The target is a DUF2294 domain-containing protein from Brevibacillus, and the sequence shown may be just one domain of it. Its binding site spans several strands and parts of the neighbouring helices, mixing aromatic and aliphatic side chains with charged ones.

Target sequence: MMKKTVEQGSLEQEIMTFVSAFIKKTNGRGPRDVKVKMVDNLMLYFIEGILSPMEKYILQSPQGKSTIFEARRLYVENIKEERVAAFEKILNAKVIDHYIGWDLDKDSAVGVVVYEK

The starting design is a 91-residue minibinder: SKKKKKRVYEFNFESLGDGGKDRLRFRFVIGSEDLDEEELIEQLKEALKVVEQLLKDVSDEDDPETRRMLLAIKAVLEFLLEEVEEELAAQ

Predicted complex (target, then binder):
Amino acid sequence: MMKKTVEQGSLEQEIMTFVSAFIKKTNGRGPRDVKVKMVDNLMLYFIEGILSPMEKYILQSPQGKSTIFEARRLYVENIKEERVAAFEKILNAKVIDHYIGWDLDKDSAVGVVVYEK
Amino acid sequence: SKKKKKRVYEFNFESLGDGGKDRLRFRFVIGSEDLDEEELIEQLKEALKVVEQLLKDVSDEDDPETRRMLLAIKAVLEFLLEEVEEELAAQ
Repeated sequence: MMKKTVEQGSLEQEIMTFVSAFIKKTNGRGPRDVKVKMVDNLMLYFIEGILSPMEKYILQSPQGKSTIFEARRLYVENIKEERVAAFEKILNAKVIDHYIGWDLDKDSAVGVVVYEK
Repeated sequence: SKKKKKRVYEFNFESLGDGGKDRLRFRFVIGSEDLDEEELIEQLKEALKVVEQLLKDVSDEDDPETRRMLLAIKAVLEFLLEEVEEELAAQ
């Protein structure tokens, strides 16, 4: 019977803290909530409260979703190296892939980091 | 009865490669009209069956990036299922 260790729980907490701080640094406002789950060589993080007030106004327009989605994609591209380096340091492991999904209607995002064990 | 808000998950997954032109995109929408935890659990389980079938039907001859994305999507669905099951058990 395999259970989450104390060390795994501490690592998840460290990732939660980093993700919250990084979002506050790069978006100007911290998220409402962050959850982290680690399974094998995958690290998942779920974020609520990602939209800025400006983005919420933009979303009222018919093309608002596509505009914010593209802006957020570019944002992720421009912070990728910094974010990957931080994840590699926290995980003490090489990051192979990083997937991001957005749900703008729910003001939420999900990330999945694939790393070498 | 009246519903103010549905419990709906809509995600658009894209690989964060080198700005690739042929990015894999996966969109899934899960939710119920009544925010019934039992119905949401059923929909999440059905989505997992689809992803597991895609993992079997996509041969190992496809590129590894497709497989990694499907495994990532599976992990997300499993996490969401666990969350909803915990909410139901807490009632």

All structures and binding outcomes here are computational predictions, and none comes from an assay. Each mutant is made from the best design so far and compared with it.

## Mutant 1: Phe13

Q: Phe13, in the binder's first strand, rests against target Tyr99, Gly101 and Val110. What does p.Phe13Gln do?

A: It is predicted to be severely damaging, and the starting design stays. No reliable bound arrangement emerges. Polar glutamine probably cannot replace a ring covering this largely nonpolar patch.

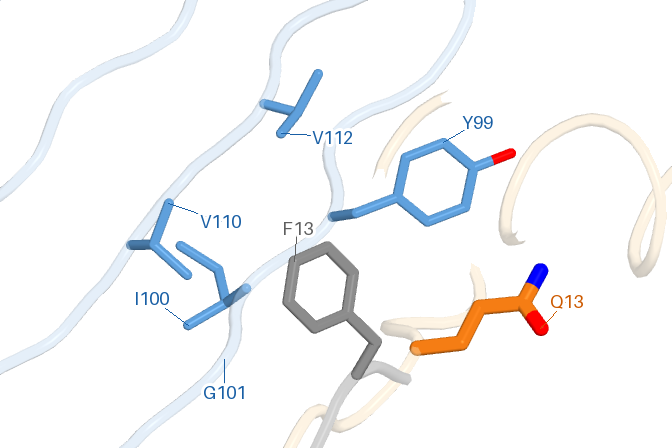
The p.Phe13Gln mutant is laid onto the earlier pose, with the old side chain gray, the new one orange, and target residues including Tyr99, Gly101 and Val110 blue. Only one of the repeated predictions is pictured each time, with dashes for its possible hydrogen bonds; the text follows the consensus of the predictions, so the two can differ.

## Mutant 2: Tyr9

Q: In the same strand, binder Tyr9 only grazes target Asp103. How does p.Tyr9His fare?

A: Predicted affinity is essentially unchanged, and the replacement is not kept. Histidine lies against target Phe46 and Lys106, while contacts shift further along the strand, apparently with no net benefit.

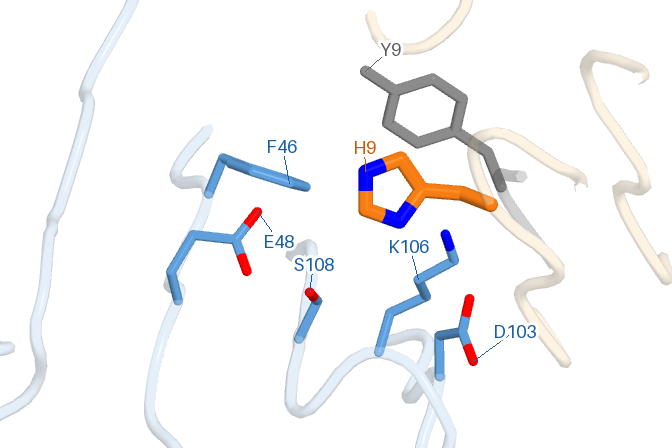
The p.Tyr9His replacement is shown with target Phe46, Asp103 and Lys106.

## Mutant 3: Glu65

Q: Glu65, in the binder's second helix, makes marginal contact with target Tyr99. What follows from p.Glu65Trp?

A: Predicted affinity falls steeply, so glutamate stays. The mutant cannot be placed on the target with confidence. Tryptophan's bulk may interfere, but the old contact is too slight to explain the loss.

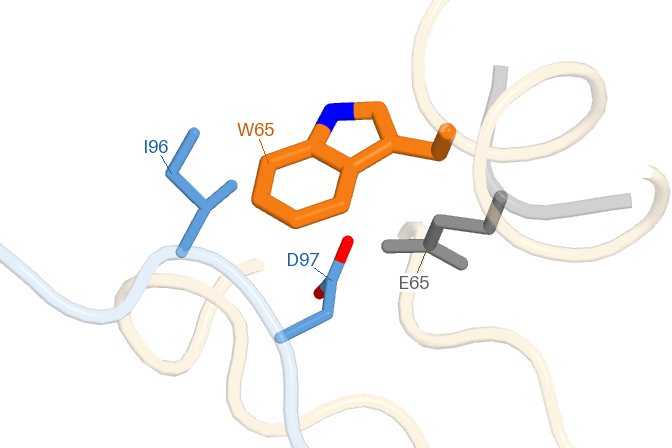
Target Ile96 and Asp97 are drawn beside p.Glu65Trp.

## Mutant 4: Gly19

Q: What happens with p.Gly19Arg, at a binder loop position that just brushes target Glu77?

A: It is computed to be neutral and is left behind. Arginine hydrogen-bonds to the backbone of target Glu77 but also approaches the positive target Lys80, so attraction and repulsion may cancel.

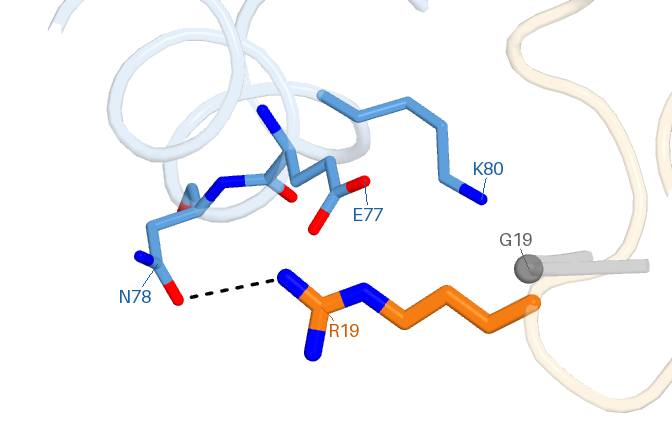
The old binder is laid onto the p.Gly19Arg pose, near target Glu77, Asn78 and Lys80.

## Mutant 5: Phe11

Q: Binder Phe11, in the first strand, contacts target Asp103 and Val110. What is the effect of p.Phe11Met?

A: The replacement is predicted to be tolerated, without a gain, so phenylalanine remains. Methionine sits against target Gly101 and Val110, suggesting that another sizeable nonpolar side chain can serve here.

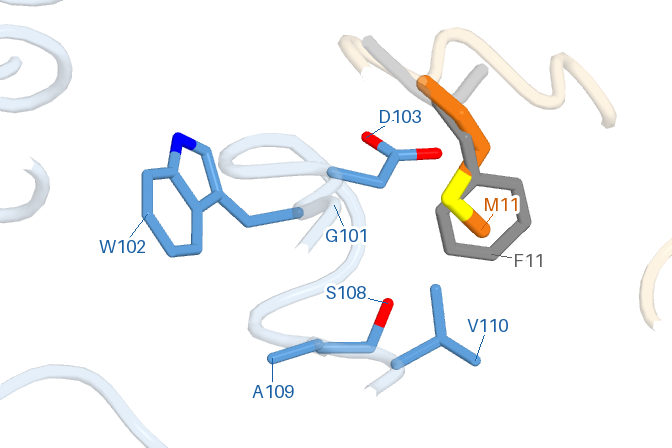
The p.Phe11Met replacement appears with target Gly101, Asp103 and Val110.

## Mutant 6: Glu10

Q: The binder's first strand holds Glu10 close to target Asp105, and both are negative. What does p.Glu10Lys do?

A: Predicted affinity rises, making this the best design so far. Lysine itself hardly reaches target Trp102 and Asp103. Elsewhere, binder Phe13 gains contact with target Ile100, binder Glu14 forms a backbone hydrogen bond with that same residue, and binder Asp18 meets target Lys80. Relief of repulsion probably lets the strand settle more closely.

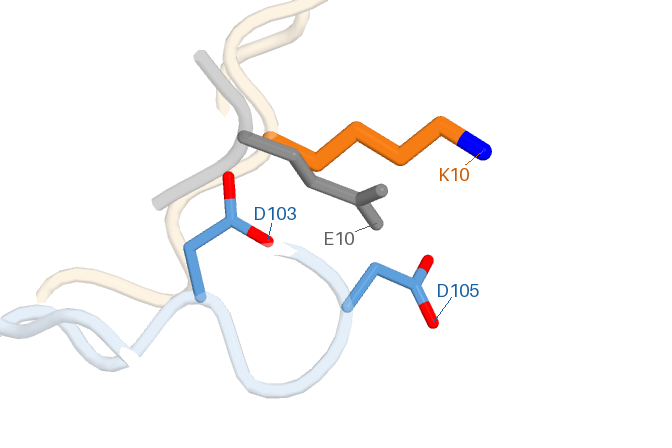
Target Asp103 and Asp105 are shown around p.Glu10Lys.

## Mutant 7: Phe13

Q: Binder Phe13 now lies on target Tyr99, Ile100 and Val110. How does p.Phe13Tyr, which adds a hydroxyl to the ring, compare?

A: It is computed to be strongly unfavorable and is discarded. No dependable bound structure is found. As with glutamine, the patch seems to reject a polar group, which is costly to bury without a partner. Space may also be tight.

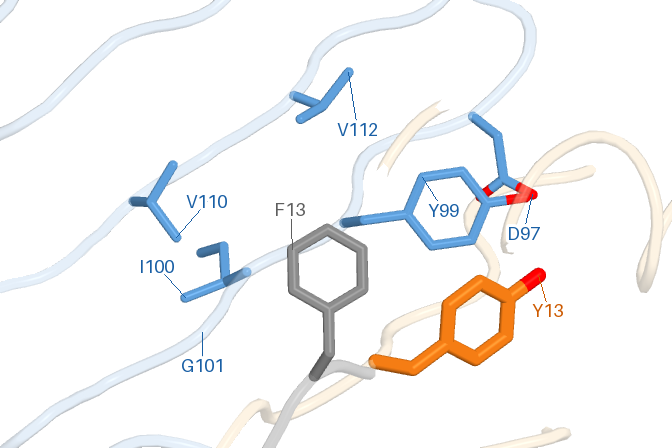
The p.Phe13Tyr mutant is laid onto the earlier pose, beside target Tyr99, Ile100 and Val110.

## Mutant 8: Leu16

Q: Binder loop residue Leu16 nestles among target Val76, Arg83, His98 and Ile100, pairing its backbone with that of His98. What comes of p.Leu16Thr?

A: Predicted affinity falls, and leucine is retained. Threonine keeps the backbone pairing and the Ile100 contact, and adds hydrogen bonds to target Lys80 and His98. The rest of leucine's packing disappears, as does binder Phe13's contact with target Ile100. The polar bonds apparently cannot repay the lost nonpolar coverage.

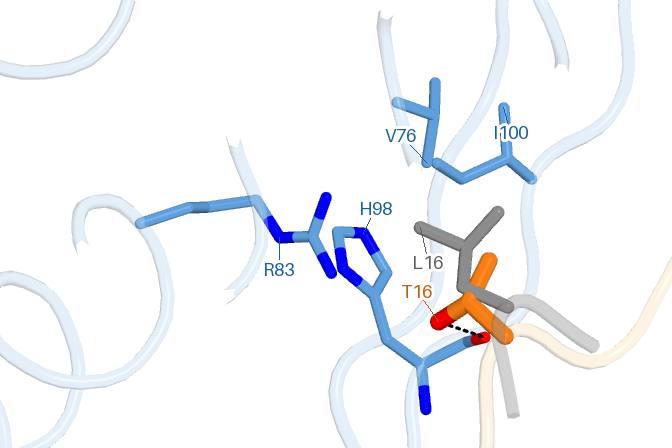
The p.Leu16Thr replacement sits among target Val76, Arg83, His98 and Ile100.

## Mutant 9: Leu80

Q: Leu80, in the binder's second helix, leans on target Phe46. What does p.Leu80Phe bring?

A: It is predicted to be advantageous and joins Lys10 in the best design so far. The new ring still meets target Phe46. Binder Tyr9 now contacts target Phe46, Asp103 and Lys106, although binder Ala75 leaves target Leu44. A cluster of aromatic rings may fill this area better.

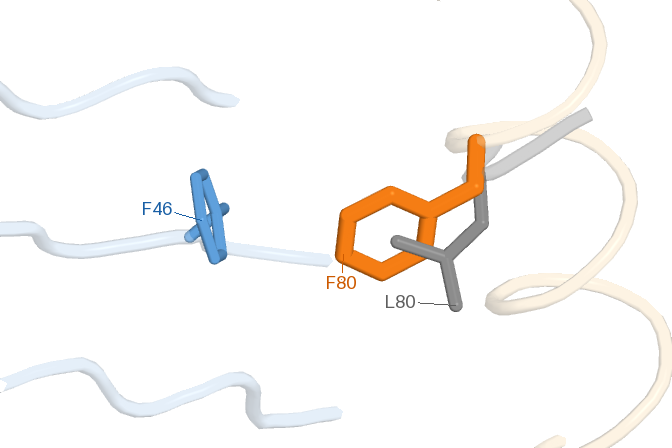
Target Phe46 is drawn next to p.Leu80Phe.

## Mutant 10: Asn12

Q: In the first strand, binder Asn12 touches target Phe69 and shares a backbone hydrogen bond with target Trp102. How does p.Asn12Phe fare?

A: The mutant is computed to be unfavorable and is dropped. Contact with target Phe69 persists, but the backbone bond goes, and binder Phe11 loses target Ser108. The larger side chain may disturb strand pairing.

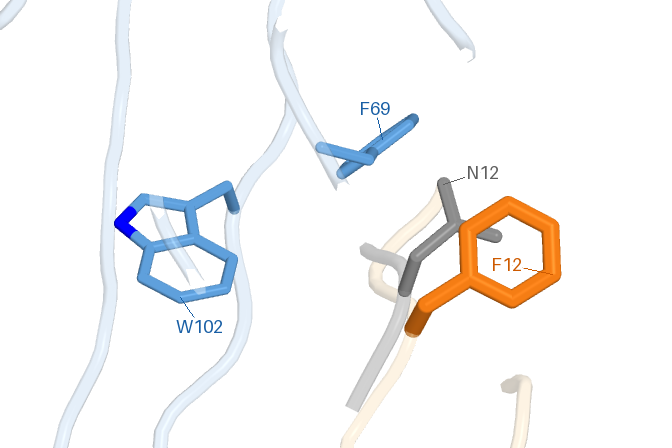
The p.Asn12Phe replacement is shown with target Phe69 and Trp102.

## Mutant 11: Glu14

Q: Binder Glu14, also in that strand, lies against target Arg73 and pairs its backbone with target Ile100. What does the charge reversal p.Glu14Lys do?

A: Predicted affinity holds steady, and glutamate stays. Lysine contacts target Trp102 in place of Arg73 while the backbone bond survives, suggesting that charge matters little here.

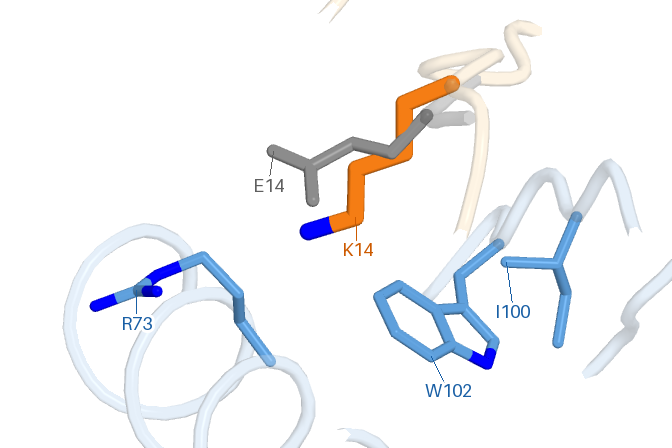
Target Arg73, Ile100 and Trp102 surround p.Glu14Lys.

## Mutant 12: Asn12

Q: With binder Asn12 still touching target Phe69 and bonded to the backbone of target Trp102, what is the result of p.Asn12Ile?

A: It is predicted to be damaging and is not adopted. Isoleucine keeps the Phe69 contact but loses the backbone bond, and binder Tyr9 and Phe11 both part from target Ser108. Like phenylalanine, this nonpolar replacement appears to unsettle the paired strands.

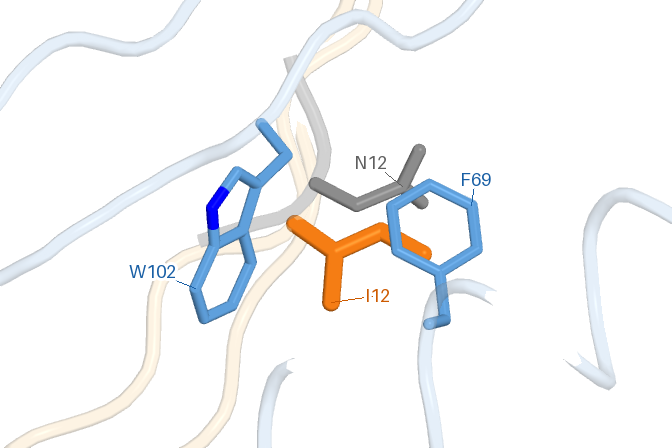
The p.Asn12Ile replacement appears beside target Phe69 and Trp102.

## Mutant 13: Phe11

Q: Binder Phe11 now spans target Gly101, Trp102, Asp103, Ser108, Ala109 and Val110. What happens with p.Phe11Thr?

A: Computed affinity falls, so the ring stays. Threonine reaches only target Gly101, and neighbouring contacts go too, including binder Asn12's backbone bond with target Trp102. Given the earlier tolerance of methionine, this position probably needs nonpolar bulk more than aromaticity.

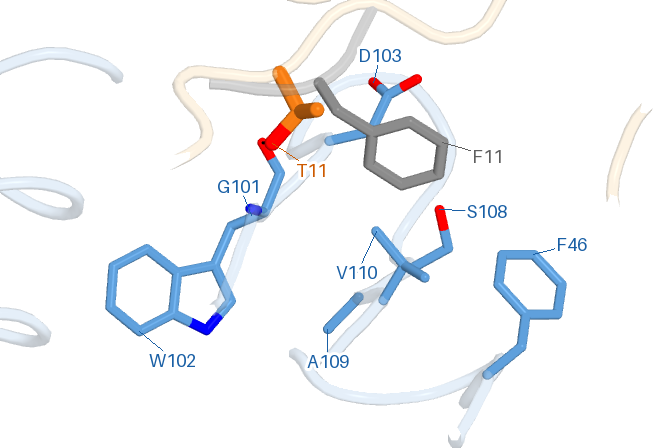
The p.Phe11Thr replacement is shown with target Gly101, Trp102, Ser108 and Val110.

## Mutant 14: Lys10

Q: Binder Lys10 hydrogen-bonds through its backbone to target Asp103. How does p.Lys10Asn compare?

A: The change is computed to be neutral, and lysine is kept. Asparagine only skims target Trp102 and Asp103. Binder Tyr9 loses packing, while the backbone of binder Val8 gains a bond to target Lys106. This suggests that the earlier gain owes more to removing glutamate than to adding positive charge.

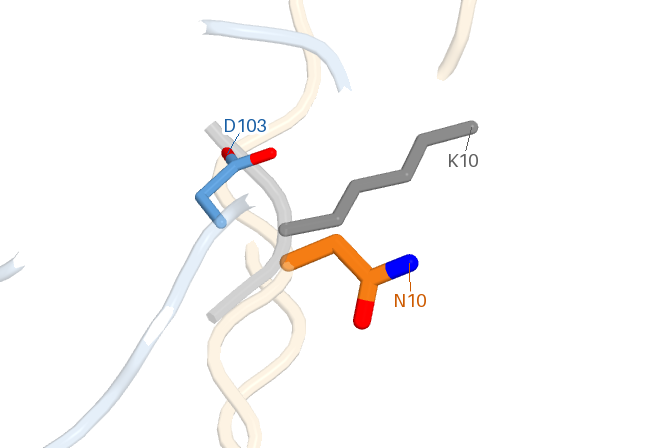
Target Asp103 is drawn with p.Lys10Asn.

## Mutant 15: Glu14

Q: What does p.Glu14Asp do, shortening the binder residue that touches target Arg73 and pairs with the backbone of target Ile100?

A: It is predicted to be tolerated but no better, and is set aside. The Arg73 contact goes, as does binder Phe11's contact with target Ser108. The backbone bond again remains, and seems to matter more than the side chain.

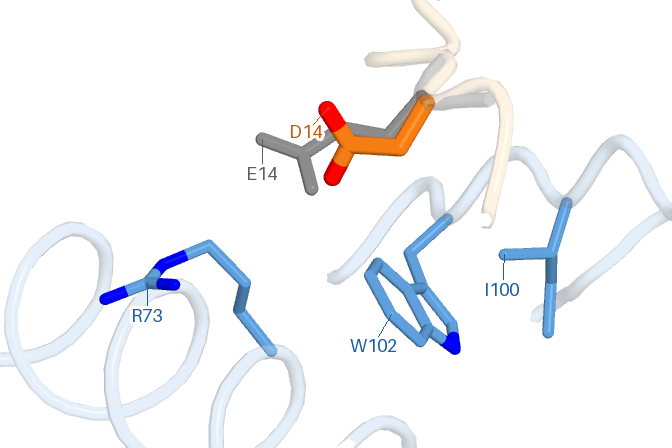
The p.Glu14Asp replacement lies near target Arg73, Ile100 and Trp102.

## Mutant 16: Arg68

Q: From the second helix, binder Arg68 contacts target Ile96 and Tyr99 and forms a salt bridge with target Asp97. What follows from p.Arg68Gln?

A: Predicted affinity scarcely moves, and arginine remains. Glutamine hydrogen-bonds to target Asp97 and Tyr99 and rests against target Tyr99 and Val114, plausibly compensating for the salt bridge.

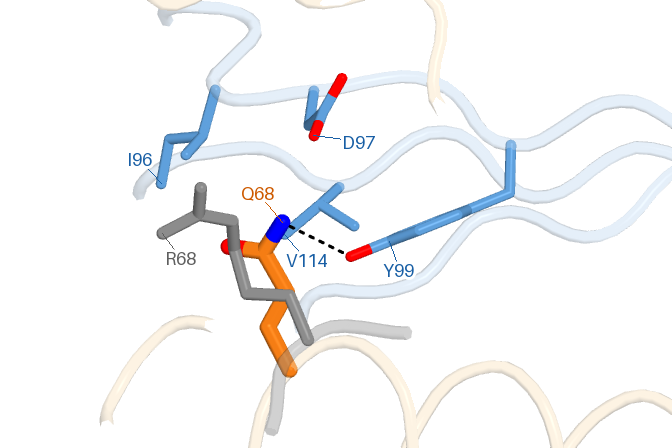
Target Ile96, Asp97, Tyr99 and Val114 frame p.Arg68Gln.

## Mutant 17: Lys6

Q: Binder Lys6, in the loop before the first strand, has only faint contact with target Lys106. How does p.Lys6Asp fare?

A: It is computed to make little difference and is not carried forward. Aspartate meets target Lys106 through a salt bridge, packing and a backbone hydrogen bond, while binder Tyr9 loses target Ser108. An ion pair on a loop may gain little over contact with water.

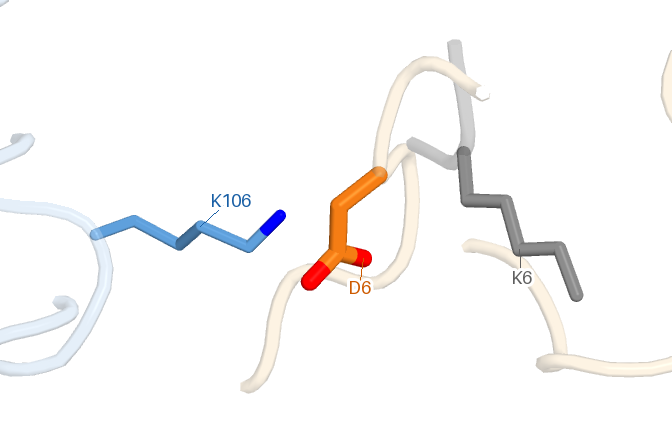
The p.Lys6Asp replacement is shown with target Lys106.

## Mutant 18: Arg7

Q: In the same loop, binder Arg7 has no lasting contact with the target. What is the effect of p.Arg7Phe?

A: It is computed to be favorable, and this mutant becomes the best design so far. Phenylalanine makes no consistent target contact either, while binder Tyr9 loses target Asp103 and binder Phe11 loses target Ser108. The contacts do not explain the gain.

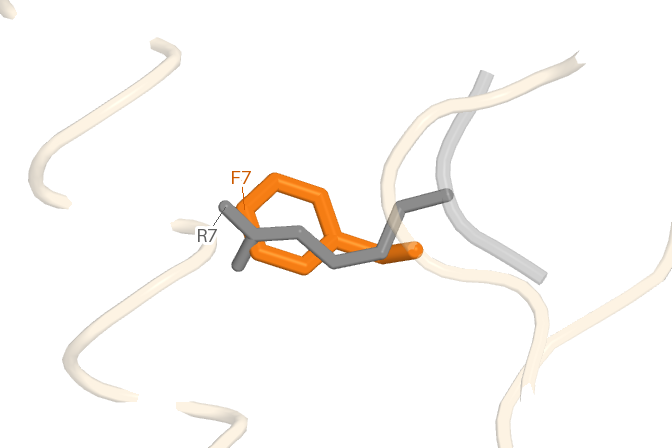
The p.Arg7Phe replacement is shown with no target residue near enough to draw.

## Mutant 19: Lys10

Q: Binder Lys10 still bonds through its backbone to target Asp103. What does p.Lys10Tyr do?

A: Predicted affinity falls sharply, and lysine stays. Tyrosine preserves that bond, but binder Lys6, Glu14 and Arg68 lose contacts with target Lys106, Arg73 and Val114, respectively. The ring may shift how the binder sits, though these losses hardly account for so large a drop.

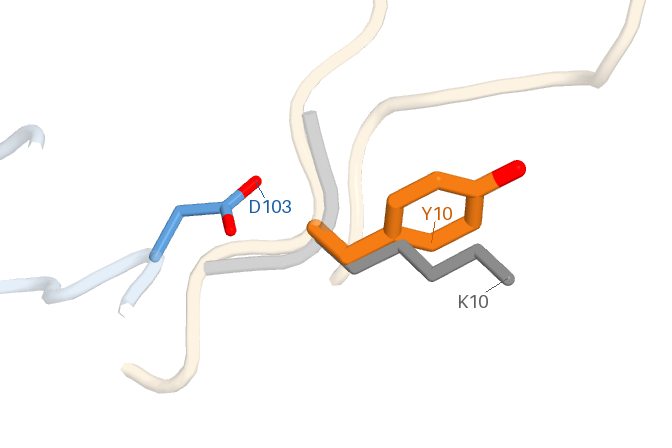
Target Asp103 appears beside p.Lys10Tyr.

## The resulting design

The best design overall carries p.Arg7Phe/p.Glu10Lys/p.Leu80Phe. It is computed to be far more favorable than the start, with a confidently modelled interface.

Final sequence: SKKKKKFVYKFNFESLGDGGKDRLRFRFVIGSEDLDEEELIEQLKEALKVVEQLLKDVSDEDDPETRRMLLAIKAVLEFFLEEVEEELAAQ

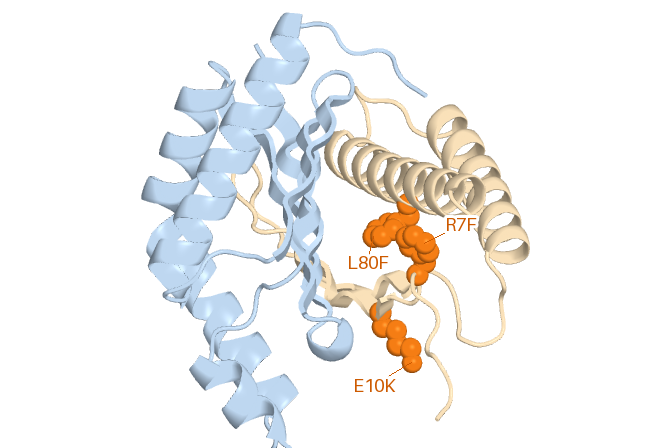
The whole final complex shows the target in pale blue and the binder in pale orange, with side chains that differ from the start as orange spheres.

## What this target wants

The predictions favor a binder strand and adjoining loop whose backbone pairs with target Trp102, Ile100 and His98 through binder positions 12, 14 and 16. Along this stretch they favor a large nonpolar side chain at 11, asparagine at 12, phenylalanine at 13 and leucine at 16. Binder position 10 does well with lysine or asparagine.

The binder's second helix supplies further packing, with Met69 and Ala72 on target Tyr99, and Phe79 and Phe80 on target Phe46. Phenylalanine is preferred to leucine at binder position 80 and, for unclear reasons, to arginine at 7. The replacements tried at binder positions 6, 9, 14, 19 and 68 change little, even when they add polar bonds.

In the binder, the predictions argue against glutamate or tyrosine at 10, threonine at 11 or 16, bulky nonpolar residues at 12, polar groups at 13 and tryptophan at 65.